Engineer: A tyrosine on one of the target's strands sits amid this site, where the binder's loops converge. The target is a VOC domain-containing protein, possibly one domain of it: MANALAVQGIKLHVYPVKDLEKAKAVFTKLLGTEPYADSPYYVGFKVGDQEIGLDPNAHRNGITAPLDYFQVADVETSFHALVKAGVEVHQPLKEVSPGLKIAIMKDADGNLIGLTQK

The starting binder is a nanobody: QLQLVESGGGLVQAGGSLRLSCTASGSYAIMGWFRQGPGKEREFVASIDGSDGSTYYADSVKGRFTISRDNAKNTLYLQMNSLKSEDTAVYYCAAGGNPFSPDPFDHWGKGTRVTVSS

Predicted starting complex, target first:
């Protein structure tokens, strides 16, 4: 069994955006690819083994800067280890869709740190 | 705008097979099937991730149902084999516009009725 505290990479990058269509145009040009998910509520790009997400509603969740999600083998174990180490929780561990669990931690400087298991 | 239209429901004998289809008007981060039996709460059946094609199934349907997606037709399928009377339900196509919203499946079709007779 893989070490649950081992980070597999930063695989998901979510940008809070105010104008989704303008942001989509910029990221389509930057990334050189069409989005795999394209709706008024979220635009997602797959680039290799990474995802860039544009989220027009992230602000409502207190997310005002780009948020990196560190992918780990077992997000429940990593989350609880960080809580035990005294790291502040911004958003507790939650399965936000089948097979996608996330948590958001906050460091001493107020930076948000995402955790994901996929 | 975002529209999900199911088809393929009907009357089938136990042990039989049926294939449901759902046409979508957009590209979604996640799509899936839910069902609601008589007098029961709506329950998850299966989902498919738009980013990498990963699939997820409720334990009650594993090995009998297969979710798949035809991106060219923007169509989601549910192949249902070895049907049982307890599979009788209205089946709903669902999609997640924003995978980070509090309700990850926020777009729903009107449903297609499946009746499994003994």
């Amino acid at each position: 069994m893989a070490n649950a505290l081992a980070v597999q990479g930063i695989k998901l990058h979510v940008y809070p955006v105010k104008d989704l269509e303008k942001a989509k145009a910029v990221f389509t040009k930057l990334l050189g690819t069409e989005p795999y998910a394209d709706s008024p509520y979220y635009v997602g790009f797959k680039v290799g083994d990474q995802e860039i997400g544009l989220d027009p509603n992230a602000h409502r969740n207190g997310i005002t800067a780009p948020l990196d999600y560190f992918q780990v083998a077992d997000v429940e174990t990593s989350f609880h280890a960080l809580v035990k180490a005294g790291v502040e929780v911004h958003q507790p561990l939650k399965e936000v869709s089948p097979g996608l669990k996330i948590a958001i931690m906050k460091d001493a400087d107020g930076n948000l740190i995402g955790l994901t298991q996929k | 705008q975002l529209q999900l239209v199911e088809s393929g429901g009907g009357l089938v004998q136990a042990g039989g097979s049926l294939r449901l289809s759902c046409t979508a008007s957009g590209s979604y981060a996640i799509m899936g099937w839910f069902r609601q039996g008589p007098g029961k709460e709506r329950e998850f059946v299966a989902s498919i991730d738009g980013s990498d094609g990963s699939t997820y199934y409720a334990d009650s349907v594993k090995g009998r149902f297969t979710i798949s997606r035809d991106n060219a037709k923007n169509t989601l399928y549910l192949q249902m084999n070895s049907l049982k009377s307890e599979d009788t339900a209205v089946y709903y196509c669902a999609a997640g516009g924003n995978p980070f919203s509090p309700d990850p499946f926020d777009h729903w079709g009107k449903g297609t009725r499946v009746t499994v007779s003994s």

Analyst: That is target Y42, numbering each chain sequentially rather than by an antibody scheme. All structures and binding effects here are computed, not measured.

Engineer: With Y to I at position 56 and P to V at position 104, does the binder hold on as well as before?

Analyst: Yes, about as well, by prediction. Binder I56 keeps target P98 but loses G99, while V104 lies against target V96 and S97 as proline does. Both nonpolar replacements seem adequate together. The starting design remains the parent, the best so far.

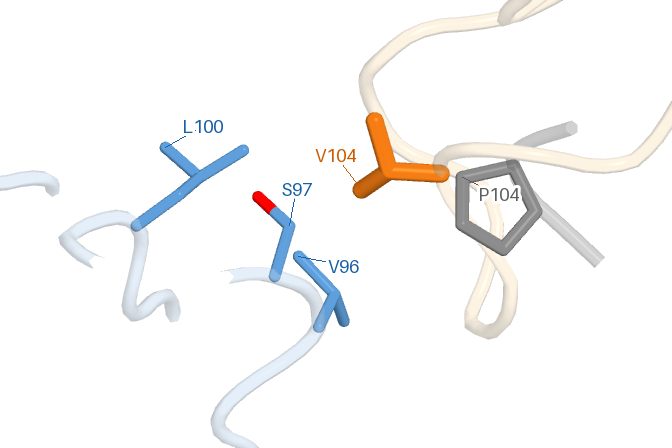
P to V at position 104 beside target V96 and S97, with the old side chain gray, the new orange and target residues blue. Dashes in these pictures mark polar contacts in a single prediction; the description keeps to bonds found in a majority of the models.

Engineer: Where does Y to L at position 28, with F to L at position 100, land relative to the parent?

Analyst: On par in predicted binding, so neither is kept. Binder position 28 stays peripheral. In CDR3, the third binding loop, leucine loses target Y42 but retains L12, V14, Y69 and I102, suggesting that this greasy patch does not require an aromatic partner.

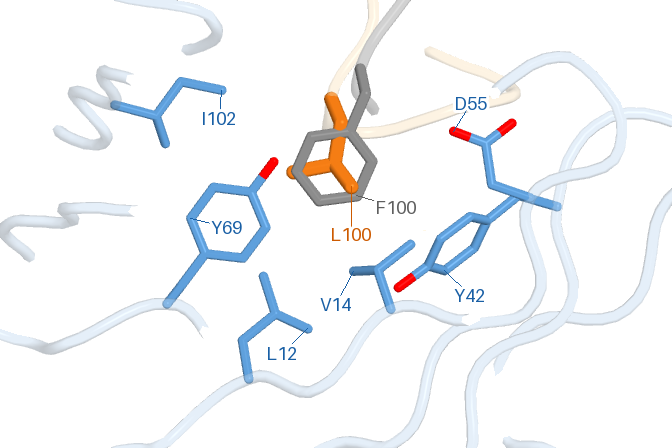
F to L at position 100 among target L12, V14, Y42, Y69 and I102.

Engineer: Does P to Y at position 99 impair binding?

Analyst: No, predicted binding is intact, and the parent stays. Tyrosine gives up proline's contact with target Y42, and binder N98 loses its hydrogen bond to the target Y41 backbone. New bonds elsewhere, to target S97 and K94, may compensate.

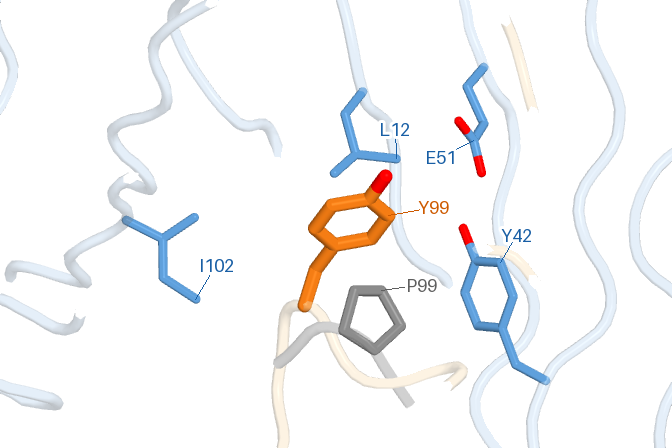
P to Y at position 99 near target Y42, E51 and I102, with the old binder laid onto the new pose.

Engineer: Does the binder hold on as well with G to I at position 97?

Analyst: No, it is predicted to hold less well. Glycine skims target S39, Y41 and Y42, whereas isoleucine presses against Y41. Added contact does not explain a loss; perhaps CDR3 needs glycine's flexibility or small size.

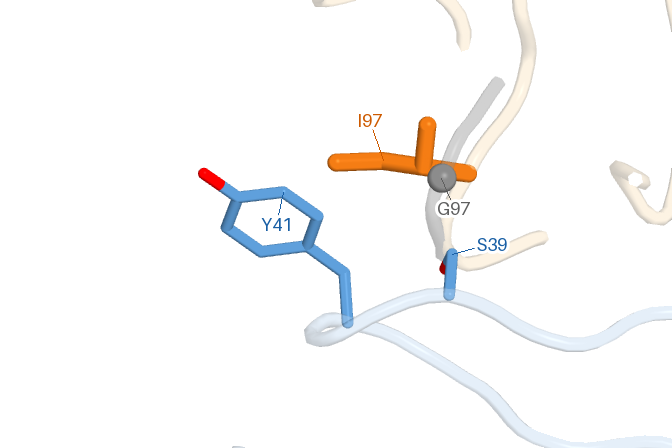
G to I at position 97 beside target S39 and Y41.

Engineer: Where does I to T at position 30, in CDR1, land?

Analyst: Level with the parent in the predictions, so it is not adopted. Isoleucine only grazes target S97 and P98, and threonine has no lasting contact, so there is probably little to lose. Elsewhere, binder S101 gains a backbone hydrogen bond to target K94.

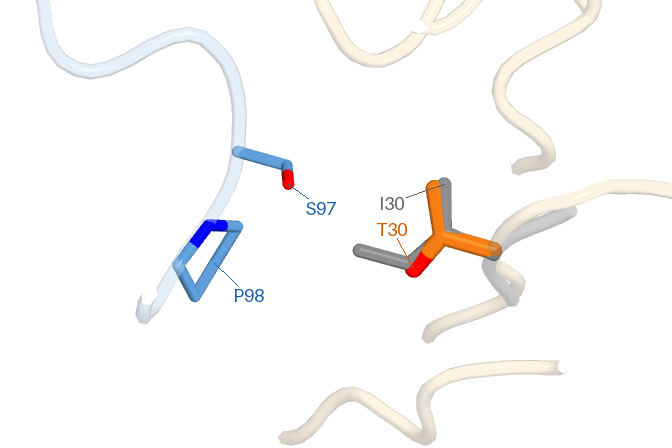
I to T at position 30 near target S97 and P98.

Engineer: Does D to Q at position 49, in CDR2, hurt binding?

Analyst: No, modelled binding is about the same. A faint contact with target K118 gives way to a hydrogen bond with target S97, apparently an even trade. The parent stays.

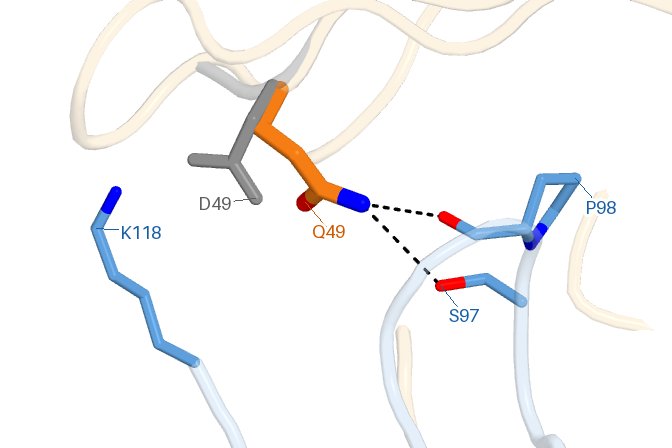
D to Q at position 49 with target S97, P98 and K118.

Engineer: With D to A at position 52 and G to A at position 97, is the hold as good?

Analyst: No, the predicted hold is weaker. Binder A52 cannot make aspartate's salt bridge to target K118, and A97 puts a methyl against target Y41. Losing either the charge pair or the glycine could be responsible.

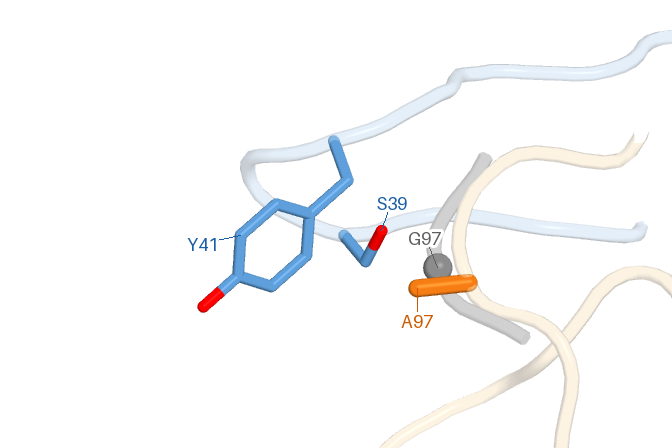
G to A at position 97 beside target S39 and Y41.

Engineer: How does D to G at position 49 compare with the parent?

Analyst: On par, as computed, and it is not kept. Glycine loses the light touch on target K118. Binder S27 and S51 gain hydrogen bonds to target Y36 while contacts with target A37, P98 and Y41 are lost, which may balance out.

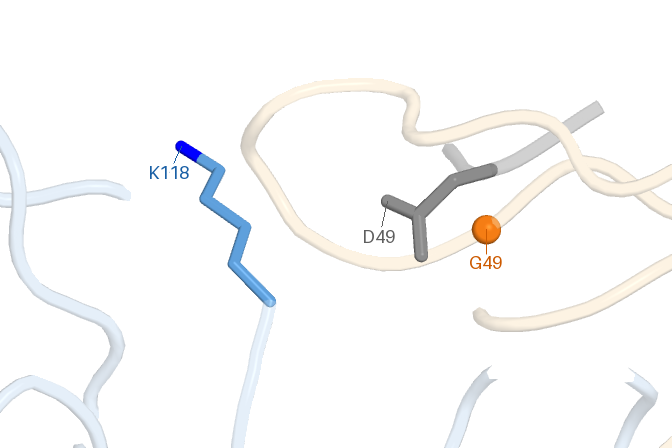
D to G at position 49 near target K118.

Engineer: Does G to A at position 26 impair binding?

Analyst: No, it improves predicted binding. This CDR1 glycine has no stable contact, while alanine's methyl rests against target S39, plausibly filling a small gap. The design with A26 becomes the parent.

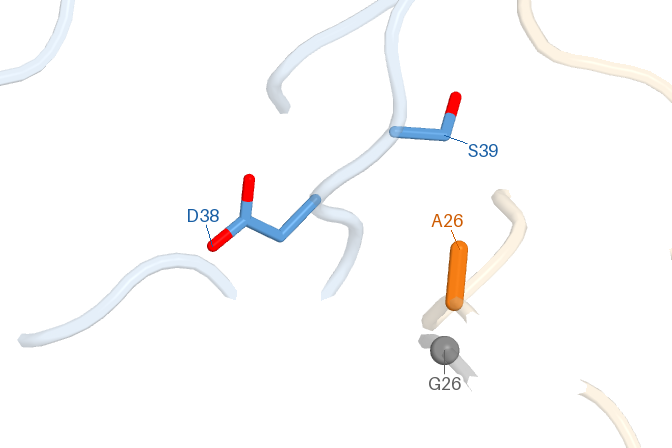
G to A at position 26 beside target D38 and S39.

Engineer: Does it hold on as well with G to N at position 97 and F to Y at position 100?

Analyst: No, less well, by prediction. Binder N97 leans on target Y41, like the other glycine replacements there. In this parent, binder F100 meets target L12, Y69, L100 and I102; tyrosine keeps only L12 and I102. Its hydroxyl may suit that nonpolar patch poorly, but the two effects cannot be separated.

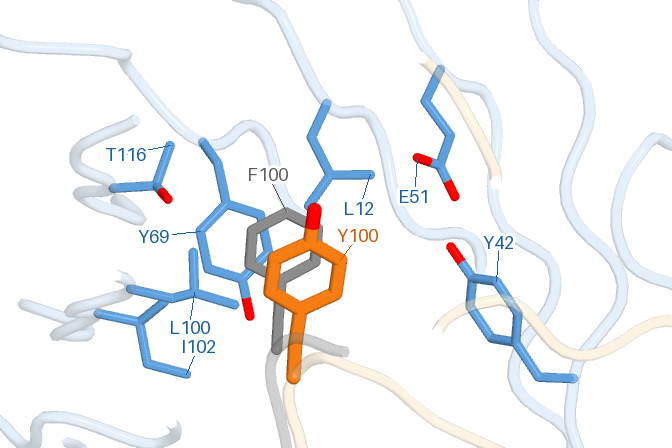
F to Y at position 100 among target L12, Y69, L100 and I102.

Engineer: Where does F to L at position 100, with F to Y at position 105, land?

Analyst: Above the parent in predicted binding, so both carry forward. Leucine keeps phenylalanine's partners, adds target T116 and makes a backbone hydrogen bond to target Y69. Binder position 105 goes from brushing target S97 to no persistent contact. Leucine may fit better, but its earlier pairing gives no gain, so neither change earns sole credit.

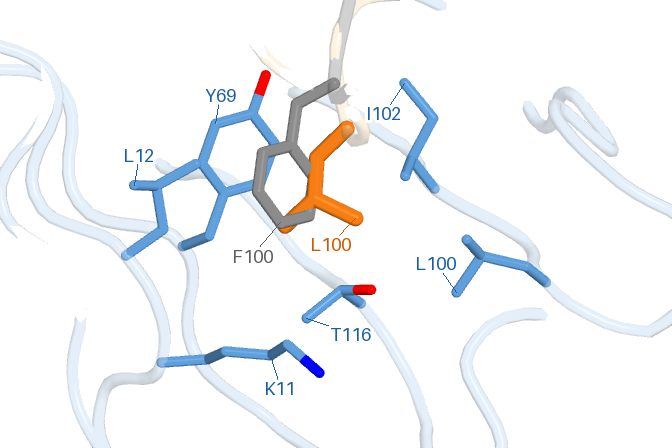
F to L at position 100 among target L12, Y69, I102 and T116.

Engineer: Does Y to T at position 56 impair binding?

Analyst: Yes, predicted binding is severely impaired. The binder's ring lies against target S97 and L100, while threonine scarcely reaches target P98. Binder L100 also loses its bond to target Y69. Since isoleucine is tolerated in an earlier pairing, nonpolar bulk may matter more than the ring itself.

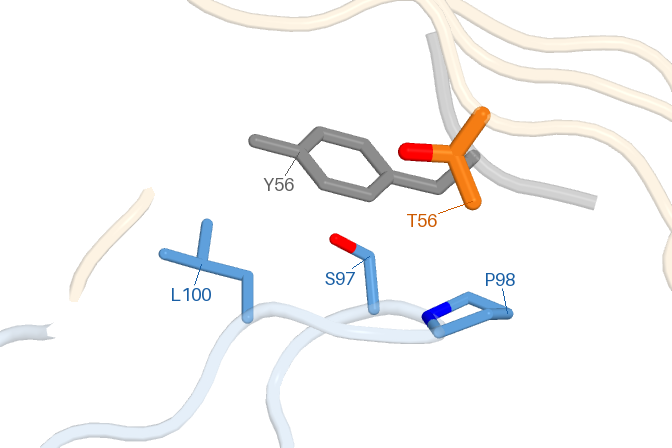
Y to T at position 56 near target S97, P98 and L100.

Engineer: With N to S at position 98, does the binder still hold on as well?

Analyst: Yes, and even better in the predictions, making this the parent. Serine keeps the contact with target Y42 and adds a hydrogen bond to target D55, which its short hydroxyl side chain may reach more comfortably. The pose also shifts: binder S51 bonds to target E51 and binder P99 meets target L12, while binder L2 and Y28 leave target Y41.

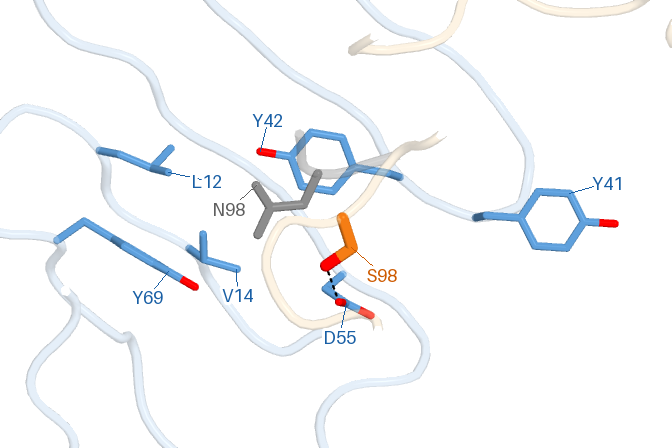
N to S at position 98 with target Y41, Y42 and D55.

Engineer: Where does G to N at position 50 land?

Analyst: On par, as modelled, so the parent stays. Asparagine settles against target Y36, which glycine only skims, but binder F44 loses target S97, possibly cancelling the benefit.

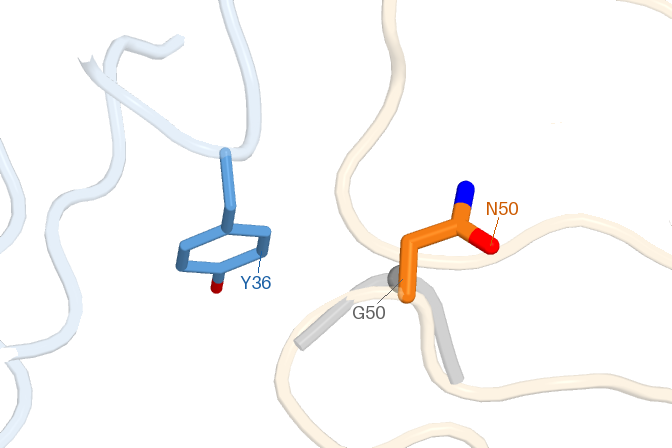
G to N at position 50 beside target Y36.

Engineer: Does P to Q at position 104 weaken binding?

Analyst: Yes, predicted binding falls sharply. Proline contacts target K94 and V96; glutamine keeps only V96, and the binder's hydrogen bonds to target E51 and D55 disappear. Given valine's earlier tolerance, a compact nonpolar residue may be what seats CDR3 here.

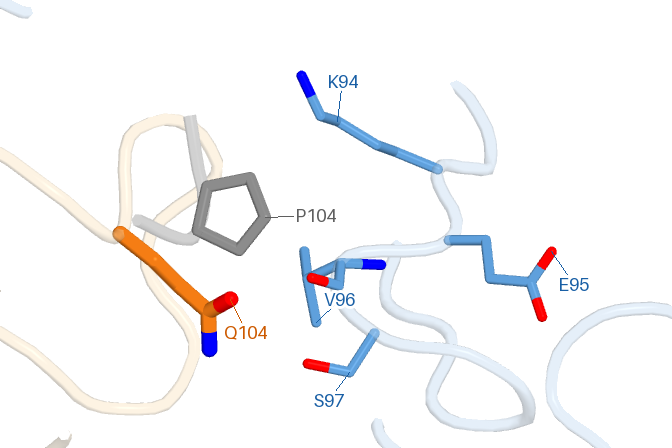
P to Q at position 104 beside target K94 and V96.

Engineer: Is the hold as good with A to L at position 29?

Analyst: Yes, the computed hold is similar, and the parent stays. Both residues touch target Y42, so the extra bulk finds no new partner, while binder P99 loses target Y69 and Q91.

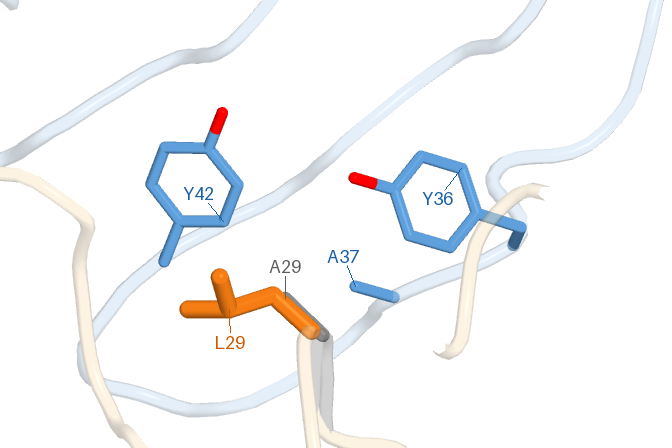
A to L at position 29 near target Y36, A37 and Y42.

Engineer: Where does L to Y at position 100, with Y to F at position 105, land?

Analyst: Far below the parent, by prediction. In the shifted pose, binder L100 nestles against target V14, D55 and I63; tyrosine instead meets target L12, Y69 and I102. Binder F105 lacks the hydroxyl for Y105's current bond to the target V96 backbone. Bonds to target E51 and D55 also vanish. Either change could contribute.

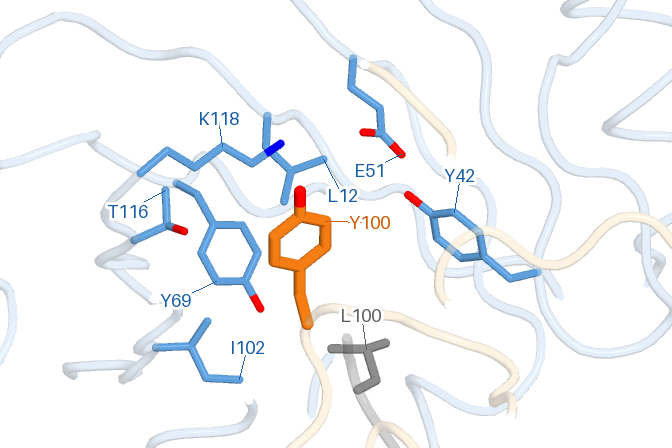
L to Y at position 100 near target L12, Y69 and I102, with the old binder laid onto the new pose.

Engineer: Do S to N at position 27 and D to T at position 52 impair binding?

Analyst: Yes, modelled binding is impaired. Binder N27 preserves serine's contact with target A37 and its backbone bond to target D38. Both binder positions 52 and 49 lose their salt bridges to target K118, the likelier cause, though it is not isolated.

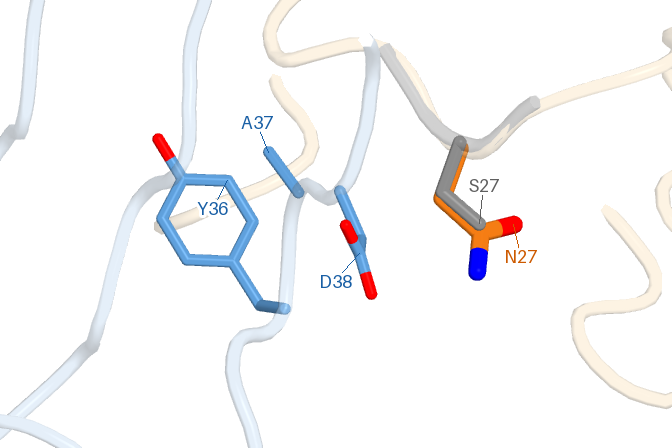
S to N at position 27 beside target A37 and D38.

Engineer: Does the binder hold on as well with S to W at position 101?

Analyst: No, it is expected to hold less well. Tryptophan touches target Q91 but forfeits serine's backbone hydrogen bond to target K94, and binder D49 loses its bridge to target K118. The bulky ring may displace the loop.

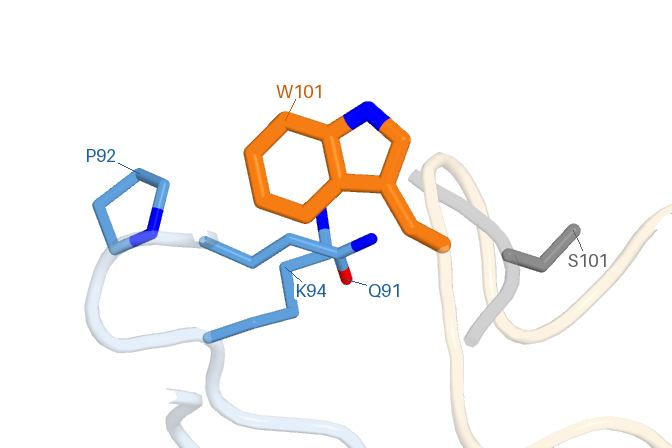
S to W at position 101 near target Q91 and K94.

Engineer: Which design is best overall?

Analyst: The one combining G to A at position 26, N to S at position 98, F to L at position 100 and F to Y at position 105. Its predicted binding is far better than the start's, with a confidently modelled interface: QLQLVESGGGLVQAGGSLRLSCTASASYAIMGWFRQGPGKEREFVASIDGSDGSTYYADSVKGRFTISRDNAKNTLYLQMNSLKSEDTAVYYCAAGGSPLSPDPYDHWGKGTRVTVSS

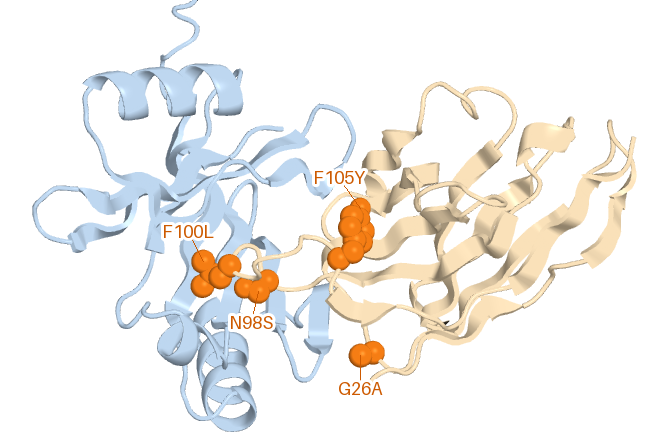
The final complex, with the target pale blue, the binder pale orange and side chains that differ from the start as orange spheres.

Engineer: What does this target want from a binder?

Analyst: The predictions favor a closely fitted CDR3: glycine at 97, serine at 98 bonding to target D55, leucine at 100 against target V14 and I63, a small residue at 101 beside target K94, a compact nonpolar one at 104, and tyrosine at 105 reaching the target V96 backbone. Around it, they favor alanine at 26 against target S39, a large side chain at 56, and aspartates facing target K118, especially at 52.

Binder positions 29, 30, 49 and 50 look tolerant in the parents where they vary. The predictions argue against threonine at 56, tryptophan at 101, glutamine at 104 and added bulk at 97. On paired changes alone, they also discourage tyrosine at 100 and removing the charge at 52.